# A nanobody against ribonuclease P protein

The target is the ribonuclease P protein component from Propionibacteriales.

Target sequence: MLPGPRRLKRPSDFGTTVRRGSRAATPTVVVHVGRSNLQDPPEFTRVGFVVSKKVGNAVTRNRVKRRLRHLASDLASPFVTDVVVRALPAAASEPQRLGDDLRDAWSRAFTKAASC

Starting nanobody, numbered sequentially along the chain: EVQLLESGGGEVQPGGSLRLSCAASGFTFSIYFMSWYRQAPGKQREWVSTILDSGTTYYAESVKGRFTISRDNAKNTLYLQMSSLRAEDTAVYYCAKMVKGGGGRLRSIGSWGQGTLVTVKP

This is the structural model for those sequences.
């Protein structure tokens, strides 16, 4: 498990990014990116990972979450904001797609967020 | 000690152009993402543009097609070429060094310059 001293940890932190952020989806993940002009912006980009019970049992959900954390660590964040990454059931059944899907959704969501 | 010194601001007519510079020192410039932010009177600071260490560029929609970010790693200097300026571009423009955090952090702003004022006359 990666050390994550400034990750999004509570549902209320996720809610603003999901409601007001820019969304992009793939078959395995959905990414929400907060606005480029956030009021009270965070000191650095924070990433929250959501893996619902629909994805699988606790072992499976933890494995998917760890994989997503690893994959996200190298992605470009051109401005400081909050990000929510939500796993869909296919993240567990088609794990080979996660890297490309996350990169695609991440890039598209940041591009949309830059437009806001 | 990290230092970022912006210059090139001034007054300009609508439709005009300005080139902002940011002289950087105290760090290895070439390996960091560099950004421009701006703050208009009474508004919060907003992101304008970022250039990665690779040279890849990103722009806020409000400036895309009008502003060009670039860097000269030999001179440790970040640039913002602004054209087709509008009254809405009036702001203090800040150079920012972005850092990659340890332990899985993605990006943060490690340092800010003092800013340079751009005024586009109405």
């Amino acid at each position: 498990m990666l050390p994550g001293p400034r990750r999004l940890k509570r549902p209320s932190d996720f809610g603003t990014t999901v409601r007001r952020g820019s969304r992009a989806a793939t078959p395995t993940v959905v990414v929400h990116v907060g606005r480029s002009n956030l009021q009270d912006p965070p000191e650095f980009t924070r990433v929250g990972f959501v893996v619902s019970k629909k994805v699988g049992n606790a072992v499976t959900r933890n494995r998917v979450k760890r994989r997503l954390r690893h994959l996200a660590s190298d992605l470009a964040s051109p401005f400081v904001t909050d990000v929510v990454v939500r796993a869909l059931p296919a993240a567990a059944s088609e794990p080979q797609r996660l890297g490309d899907d996350l990169r695609d959704a991440w890039s598209r969501a940041f591009t949309k967020a830059a437009s806001c | 000690e990290v230092q970022l010194l912006e210059s090139g601001g001034g007054e300009v007519q609508p439709g005009g152009s300005l080139r902002l510079s940011c002289a950087a020192s105290g760090f290895t410039f070439s390996i960091y993402f560099m950004s421009w932010y701006r703050q208009a009177p009474g508004k919060q600071r907003e992101w304008v543009s970022t250039i990665l260490d690779s040279g890849t560029t990103y722009y806020a929609e409000s400036v895309k097609g009008r502003f060009t970010i670039s860097r000269d790693n030999a001179k440790n200097t970040l640039y913002l070429q602004m054209s087709s300026l509008r009254a809405e571009d009036t702001a203090v423009y800040y150079c920012a060094k972005m850092v990659k955090g340890g332990g899985g952090r993605l990006r943060s702003i490690g340092s800010w310059g003092q800013g340079t004022l751009v005024t586009v006359k109405p």

All structures and binding effects here are computed predictions, not measurements, and may be mistaken.

## The edge of CDR2

The first design makes the binder edit Tyr59Arg, and predicted binding is essentially unchanged. Tyrosine at this CDR2 position only grazes the target's Ala114, and arginine does the same, so the new charge appears to find no partner. The starting nanobody remains the incumbent, the best design so far and the one on which the next edit is made.

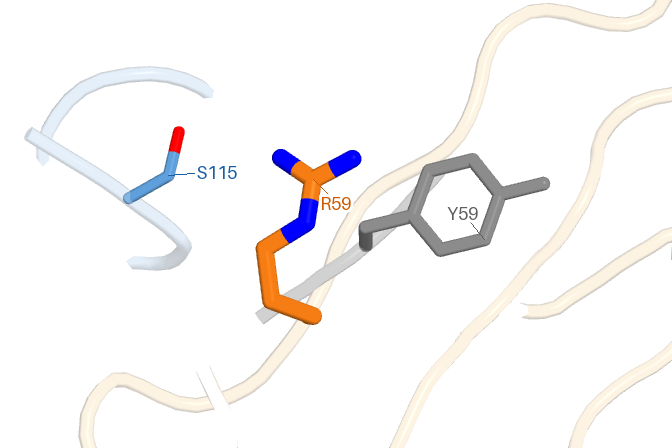
Tyr59Arg near the target's Ser115, with the old side chain in gray, the new one in orange and the target in blue. Throughout, dashed lines are the polar contacts of just the one model drawn; the description keeps to bonds found in a majority of the models.

## CDR3 along the target's strand

Arg107Thr, in CDR3, is predicted to improve binding. Both residues make a backbone hydrogen bond to the target's strand residue Thr45 and rest against its loop residue Ser77. Threonine adds hydrogen bonds to the side chain and backbone of Ser77, probably because its hydroxyl sits close to the main chain, within easy reach of both. Elsewhere, binder Lys64 gains a hydrogen bond to target Ser115. Thr107 is carried forward.

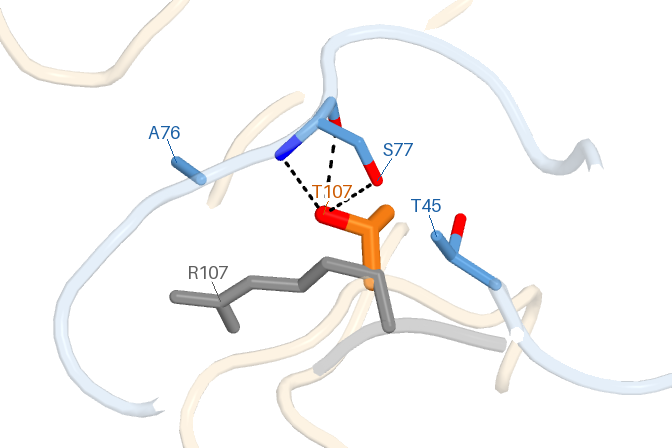
Arg107Thr with the target's Thr45, Ala76 and Ser77.

Leu106Gly + Thr107Asn leaves predicted binding about level with the incumbent. Glycine gives up leucine's packing against the target's Leu2, Thr45, Val47 and Trp106 for a backbone hydrogen bond with Thr45. Asparagine keeps threonine's bonds to the target backbone but loses the one to the Ser77 side chain. The binder also shifts on the target, making the individual effects hard to separate. The pair is not kept.

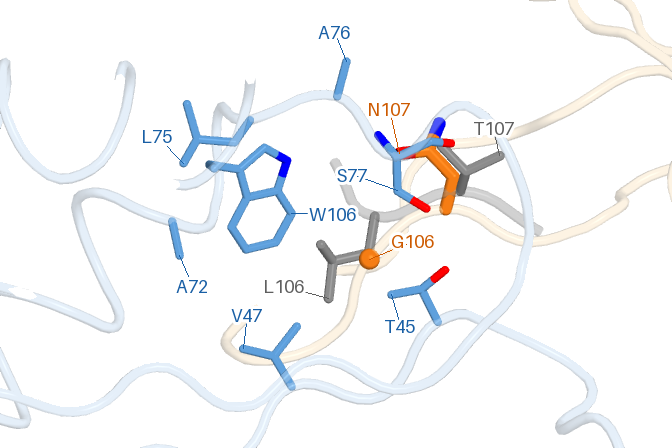
Leu106Gly + Thr107Asn among target residues including Thr45, Val47, Ser77 and Trp106.

On its own, Leu106Gly is predicted to improve binding, and it joins the incumbent. Leucine's packing again gives way to a backbone bond with target Thr45, while binder Arg105 moves from the target's Ser73 to its Phe44. Glycine's flexibility may let the loop settle more comfortably along the strand. Comparison with the previous design suggests that Asn107 cancels this benefit, so threonine seems the better partner for target Ser77.

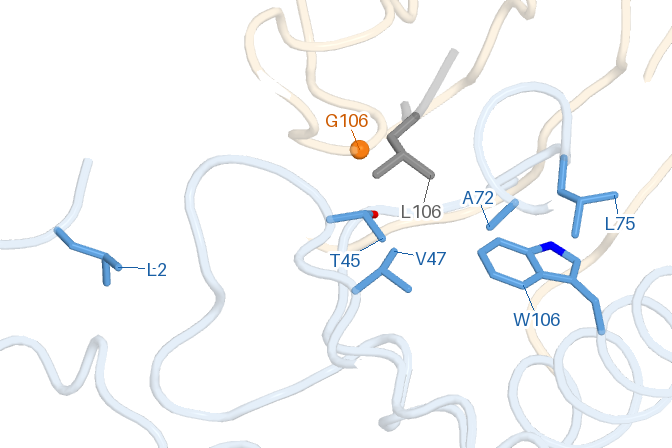
Leu106Gly with the target's Leu2, Thr45, Val47 and Trp106.

Arg105Ile + Ser108Leu makes no appreciable difference to predicted binding. Ile105 leaves the target's Phe44 to lie against its Leu2, Val47, Ala72 and Ser73, forming a backbone bond with Ser73. Leu108 touches Phe44 as serine does. Binder Gly106 loses its bond to target Thr45, so the loop may simply be trading one arrangement for a comparable one. The incumbent stands.

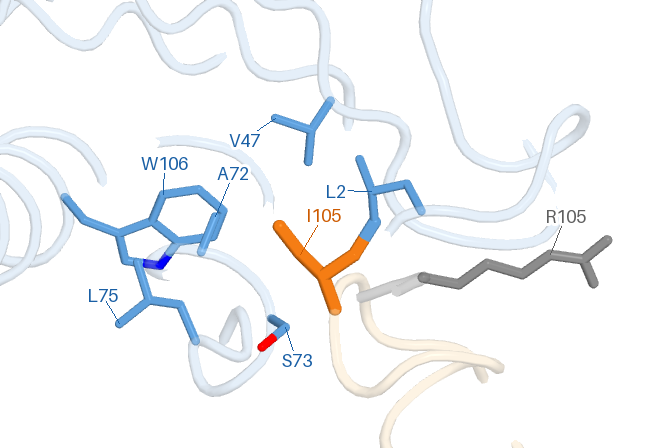
Arg105Ile near the target's Leu2, Val47, Ala72 and Ser73, with the old binder laid onto the new pose.

## Around the target's Pro78 loop

Tyr58Phe + Gly106Met is predicted to impair binding and is set aside. In CDR2, Phe58 preserves tyrosine's contact with target Pro78. In CDR3, Met106 leans on target Thr45 without glycine's backbone bond. The pose moves, and the binder's Lys64 and Arg105 lose their respective contacts with the target's Ser115 and Phe44. Methionine changes more locally, but this design alone cannot assign the cost.

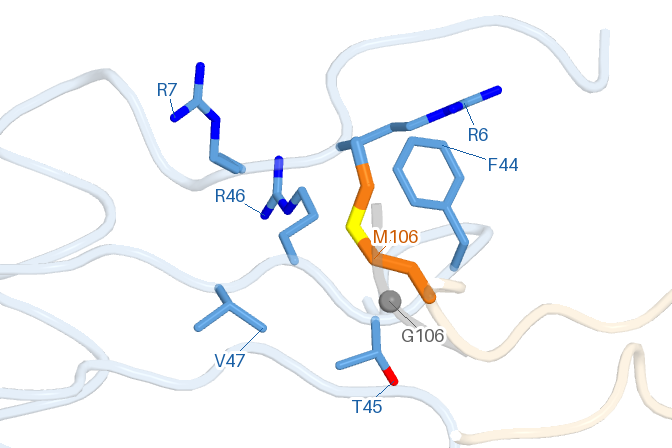
Gly106Met with target residues including Phe44, Thr45, Arg46 and Val47.

Thr50Asn, in CDR2, is predicted to impair binding severely. Threonine both packs against target Pro78 and hydrogen-bonds to its backbone. With asparagine, the binder cannot be placed reliably, so there are no new contacts to interpret. A reasonable inference is that this site needs threonine's compact pairing of a hydroxyl and a methyl group, which a longer amide cannot reproduce. Thr50 stays.

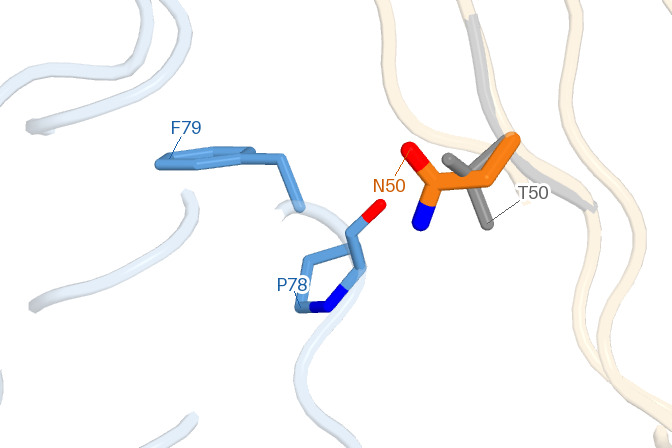
Thr50Asn laid onto the earlier design's pose, beside the target's Pro78 and Phe79.

Tyr58Phe alone has little effect on predicted binding and is not adopted. The ring still lies against target Pro78 and now also meets Ala114, so tyrosine's hydroxyl seems dispensable. This result also points to Gly106Met as the likely source of the earlier pair's loss.

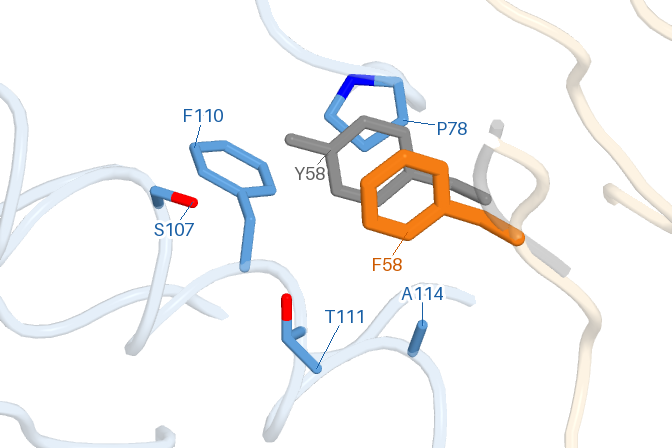
Tyr58Phe with the target's Pro78, Phe110, Thr111 and Ala114.

The CDR1 edit Ser35Tyr is predicted to impair binding. Serine scarcely reaches target Pro78, whereas tyrosine makes a hydrogen bond to the backbone of target Ser77. However, binder Arg105 loses target Phe44, and binder Gly106 loses its bond to target Thr45. The larger side chain may gain its contact at the price of unsettling CDR3. The edit is dropped.

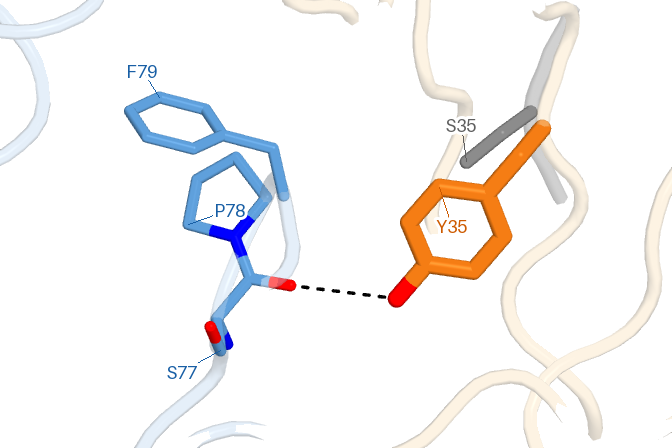
Ser35Tyr beside the target's Ser77, Pro78 and Phe79.

With Ser35Phe, the predicted impairment is large. Phenylalanine presses against target Pro78, which serine only brushes, and the bond between binder Gly106 and target Thr45 disappears again. Both aromatic substitutions are consistent with a shortage of room, and phenylalanine may fare worse because it has no hydroxyl to offer a compensating hydrogen bond. The incumbent keeps Ser35.

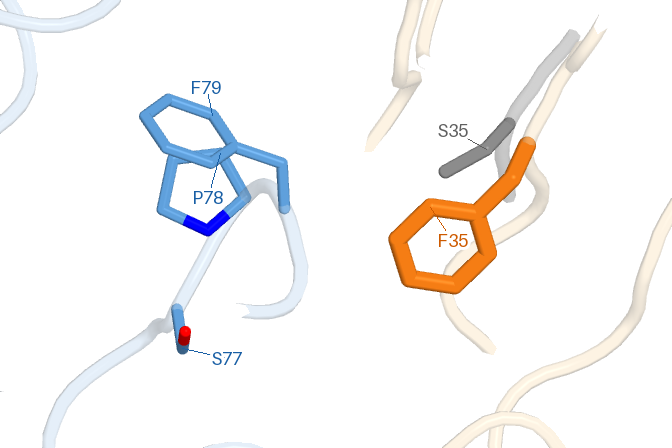
Ser35Phe beside the target's Ser77, Pro78 and Phe79.

## CDR1, CDR2 and the helices flanking the loop

Tyr59Thr is predicted to improve binding. Like tyrosine, threonine hardly touches target Ala114, so its own contacts do not explain the gain. The changes lie elsewhere: binder Tyr58 now meets the target's helical Phe110 and Thr111, and binder Phe33 meets target Ser77, although framework Gln44 loses its hydrogen bond to target Gln39. A short, branched residue may adjust how CDR2 sits in a way that tyrosine and arginine do not. This design becomes the incumbent.

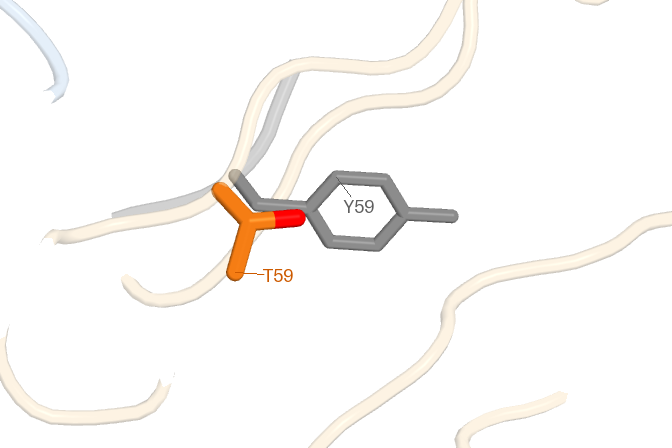
Tyr59Thr, with no target residue close enough to be drawn.

Phe33Tyr + Lys100Arg leaves predicted binding much as it is. In CDR1, either ring at position 33 contacts the target's Ala76 and Ser77. In CDR3, Arg100 retains lysine's hydrogen bond to the backbone of target Ser73 but loses the packing against Asp74 and Ala76. These conservative swaps add no new interaction, and neither is kept.

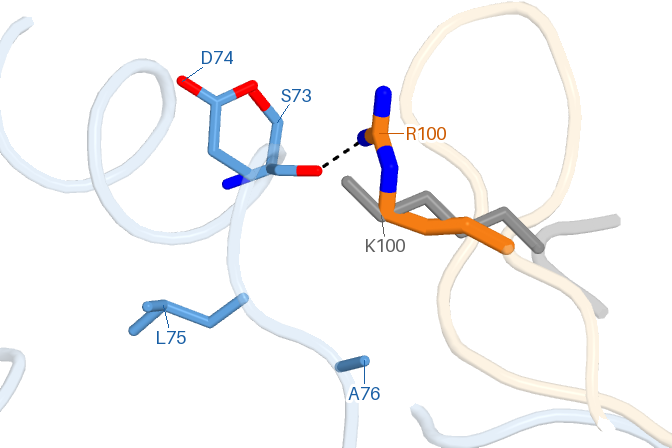
Lys100Arg with the target's Ser73, Asp74, Leu75 and Ala76.

Phe33Asn + Leu52Phe is predicted to improve binding, and both edits enter the incumbent. Asn33 largely withdraws from the target's Ala76 and Ser77. In CDR2, where Leu52 has no lasting contact in the preceding incumbent, Phe52 covers those residues and Pro78. Framework Trp47 gains a hydrogen bond to the backbone of target Pro78, and binder Thr107 regains one to target Ser77. In effect, an aromatic ring moves to a position from which it may fit the loop better, though neither edit can be credited alone.

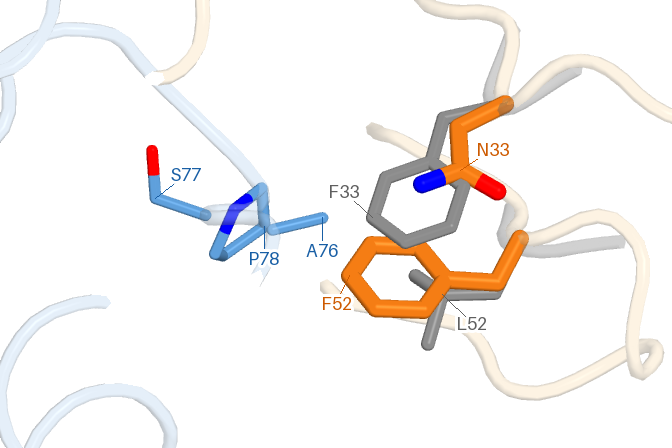
Phe33Asn + Leu52Phe with the target's Ala76, Ser77 and Pro78.

Thr50Leu + Lys100Tyr is predicted to impair binding sharply and is discarded. In the incumbent, Thr50 bonds to the target backbone at Pro78, while Lys100 bonds at Ser73 and lies against the target's acidic Asp74. The variant yields no trustworthy bound arrangement. Losing the Thr50 hydroxyl is a plausible cause, given Thr50Asn, but replacing lysine's flexible, charged chain with a ring could also contribute.

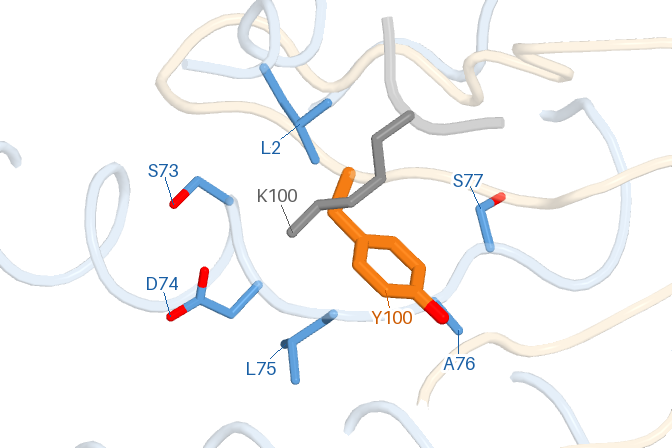
Lys100Tyr among target residues including Ser73, Asp74 and Ala76.

## The middle of CDR3 and the interface rim

Predicted binding holds steady with Gly104Lys. Glycine has no consistent target contact here, while lysine forms a backbone bond with target Val47 and lies against target Arg69. The binder's Lys100 and Ile109 also pick up the target's Ala76 and Val80, respectively. The added contacts bring no evident benefit, perhaps because placing lysine beside arginine carries an electrostatic cost. The incumbent is unchanged.

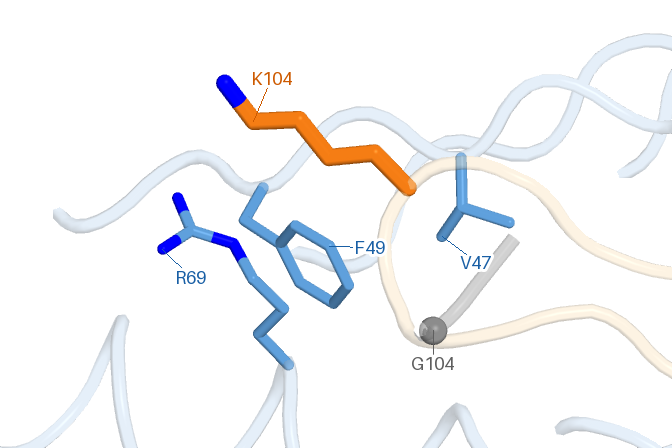
Gly104Lys near the target's Val47, Phe49 and Arg69, with the old binder laid onto the new pose.

Arg105Trp + Ile109His is predicted to impair binding. Trp105 leaves target Phe44 for a patch formed by the target's Arg6, Arg7, Phe49, Arg69 and Ser73. His109 rests on target Val80, whereas isoleucine only skims target Glu43, and binder Gly104 gains a backbone bond with target Ser73. These contacts do not account for the loss, although rearranging the loop could cost more than they return. Neither edit is retained.

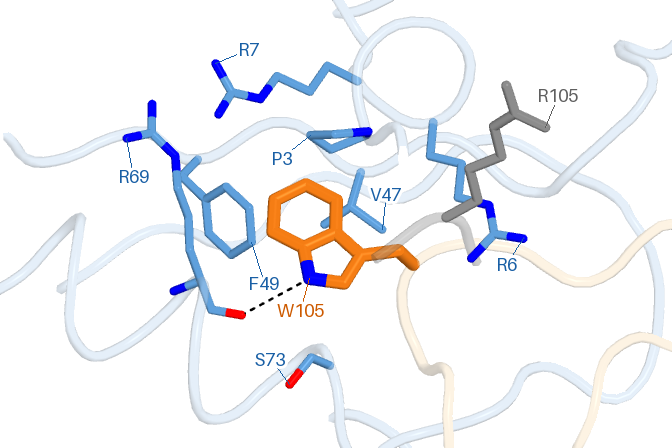
Arg105Trp with target residues including Arg6, Arg7, Phe49, Arg69 and Ser73.

Tyr58Arg + Gly103Asp is predicted to impair binding greatly, so the incumbent stays. Tyr58 of CDR2 nestles against the target's Pro78, Phe110 and Thr111, while Gly103 of CDR3 has no stable contact. No dependable complex emerges for the variant. Arginine may be a poor substitute for a ring on this largely nonpolar surface, but aspartate could also disturb CDR3, and the effects cannot be separated.

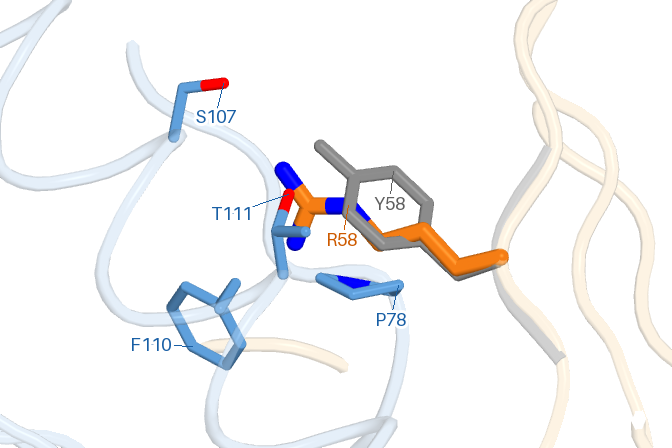
Tyr58Arg laid onto the earlier design's pose, near the target's Pro78, Ser107, Phe110 and Thr111.

## The whole interface

The best design overall is Phe33Asn + Leu52Phe + Tyr59Thr + Leu106Gly + Arg107Thr. It is predicted to bind far better than the starting nanobody, and its interface is modelled with confidence.

Final sequence: EVQLLESGGGEVQPGGSLRLSCAASGFTFSIYNMSWYRQAPGKQREWVSTIFDSGTTYTAESVKGRFTISRDNAKNTLYLQMSSLRAEDTAVYYCAKMVKGGGGRGTSIGSWGQGTLVTVKP

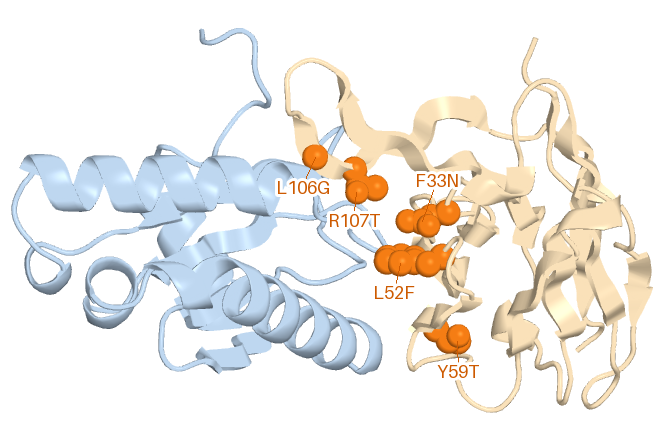
The final complex, with the target in pale blue, the binder in pale orange and side chains that differ from the start as orange spheres.

The predictions favor a binder that surrounds the target's loop from Ala76 to Phe79 with aromatic rings and short hydrogen-bonding side chains. The binder's Trp47, Phe52 and Tyr58 supply the rings, with Phe52 supported only in combination with Asn33, and phenylalanine tolerated at 58. Threonine is preferred at binder position 50, bonding to the backbone of target Pro78, and at 107, linking the target's Ser77 and Thr45.

Around this core, binder Lys100 meets target Ser73 and Asp74, binder Arg105 and Ser108 rest on target Phe44, and framework Gln44 and Glu61 bond to the target backbone at Gln39 and Ala114. Small residues are favored at binder positions that appear to help indirectly: serine at 35, threonine at 59 and glycine at 106, although glycine's bond to target Thr45 is not among the final contacts.

The predictions argue against aromatic bulk at binder position 35 and against replacing Thr50. Less certainly, they disfavor a long side chain at 106 and a charged residue in place of the ring at 58. They give no reward for merely adding CDR3 contacts with larger side chains around positions 104 and 105.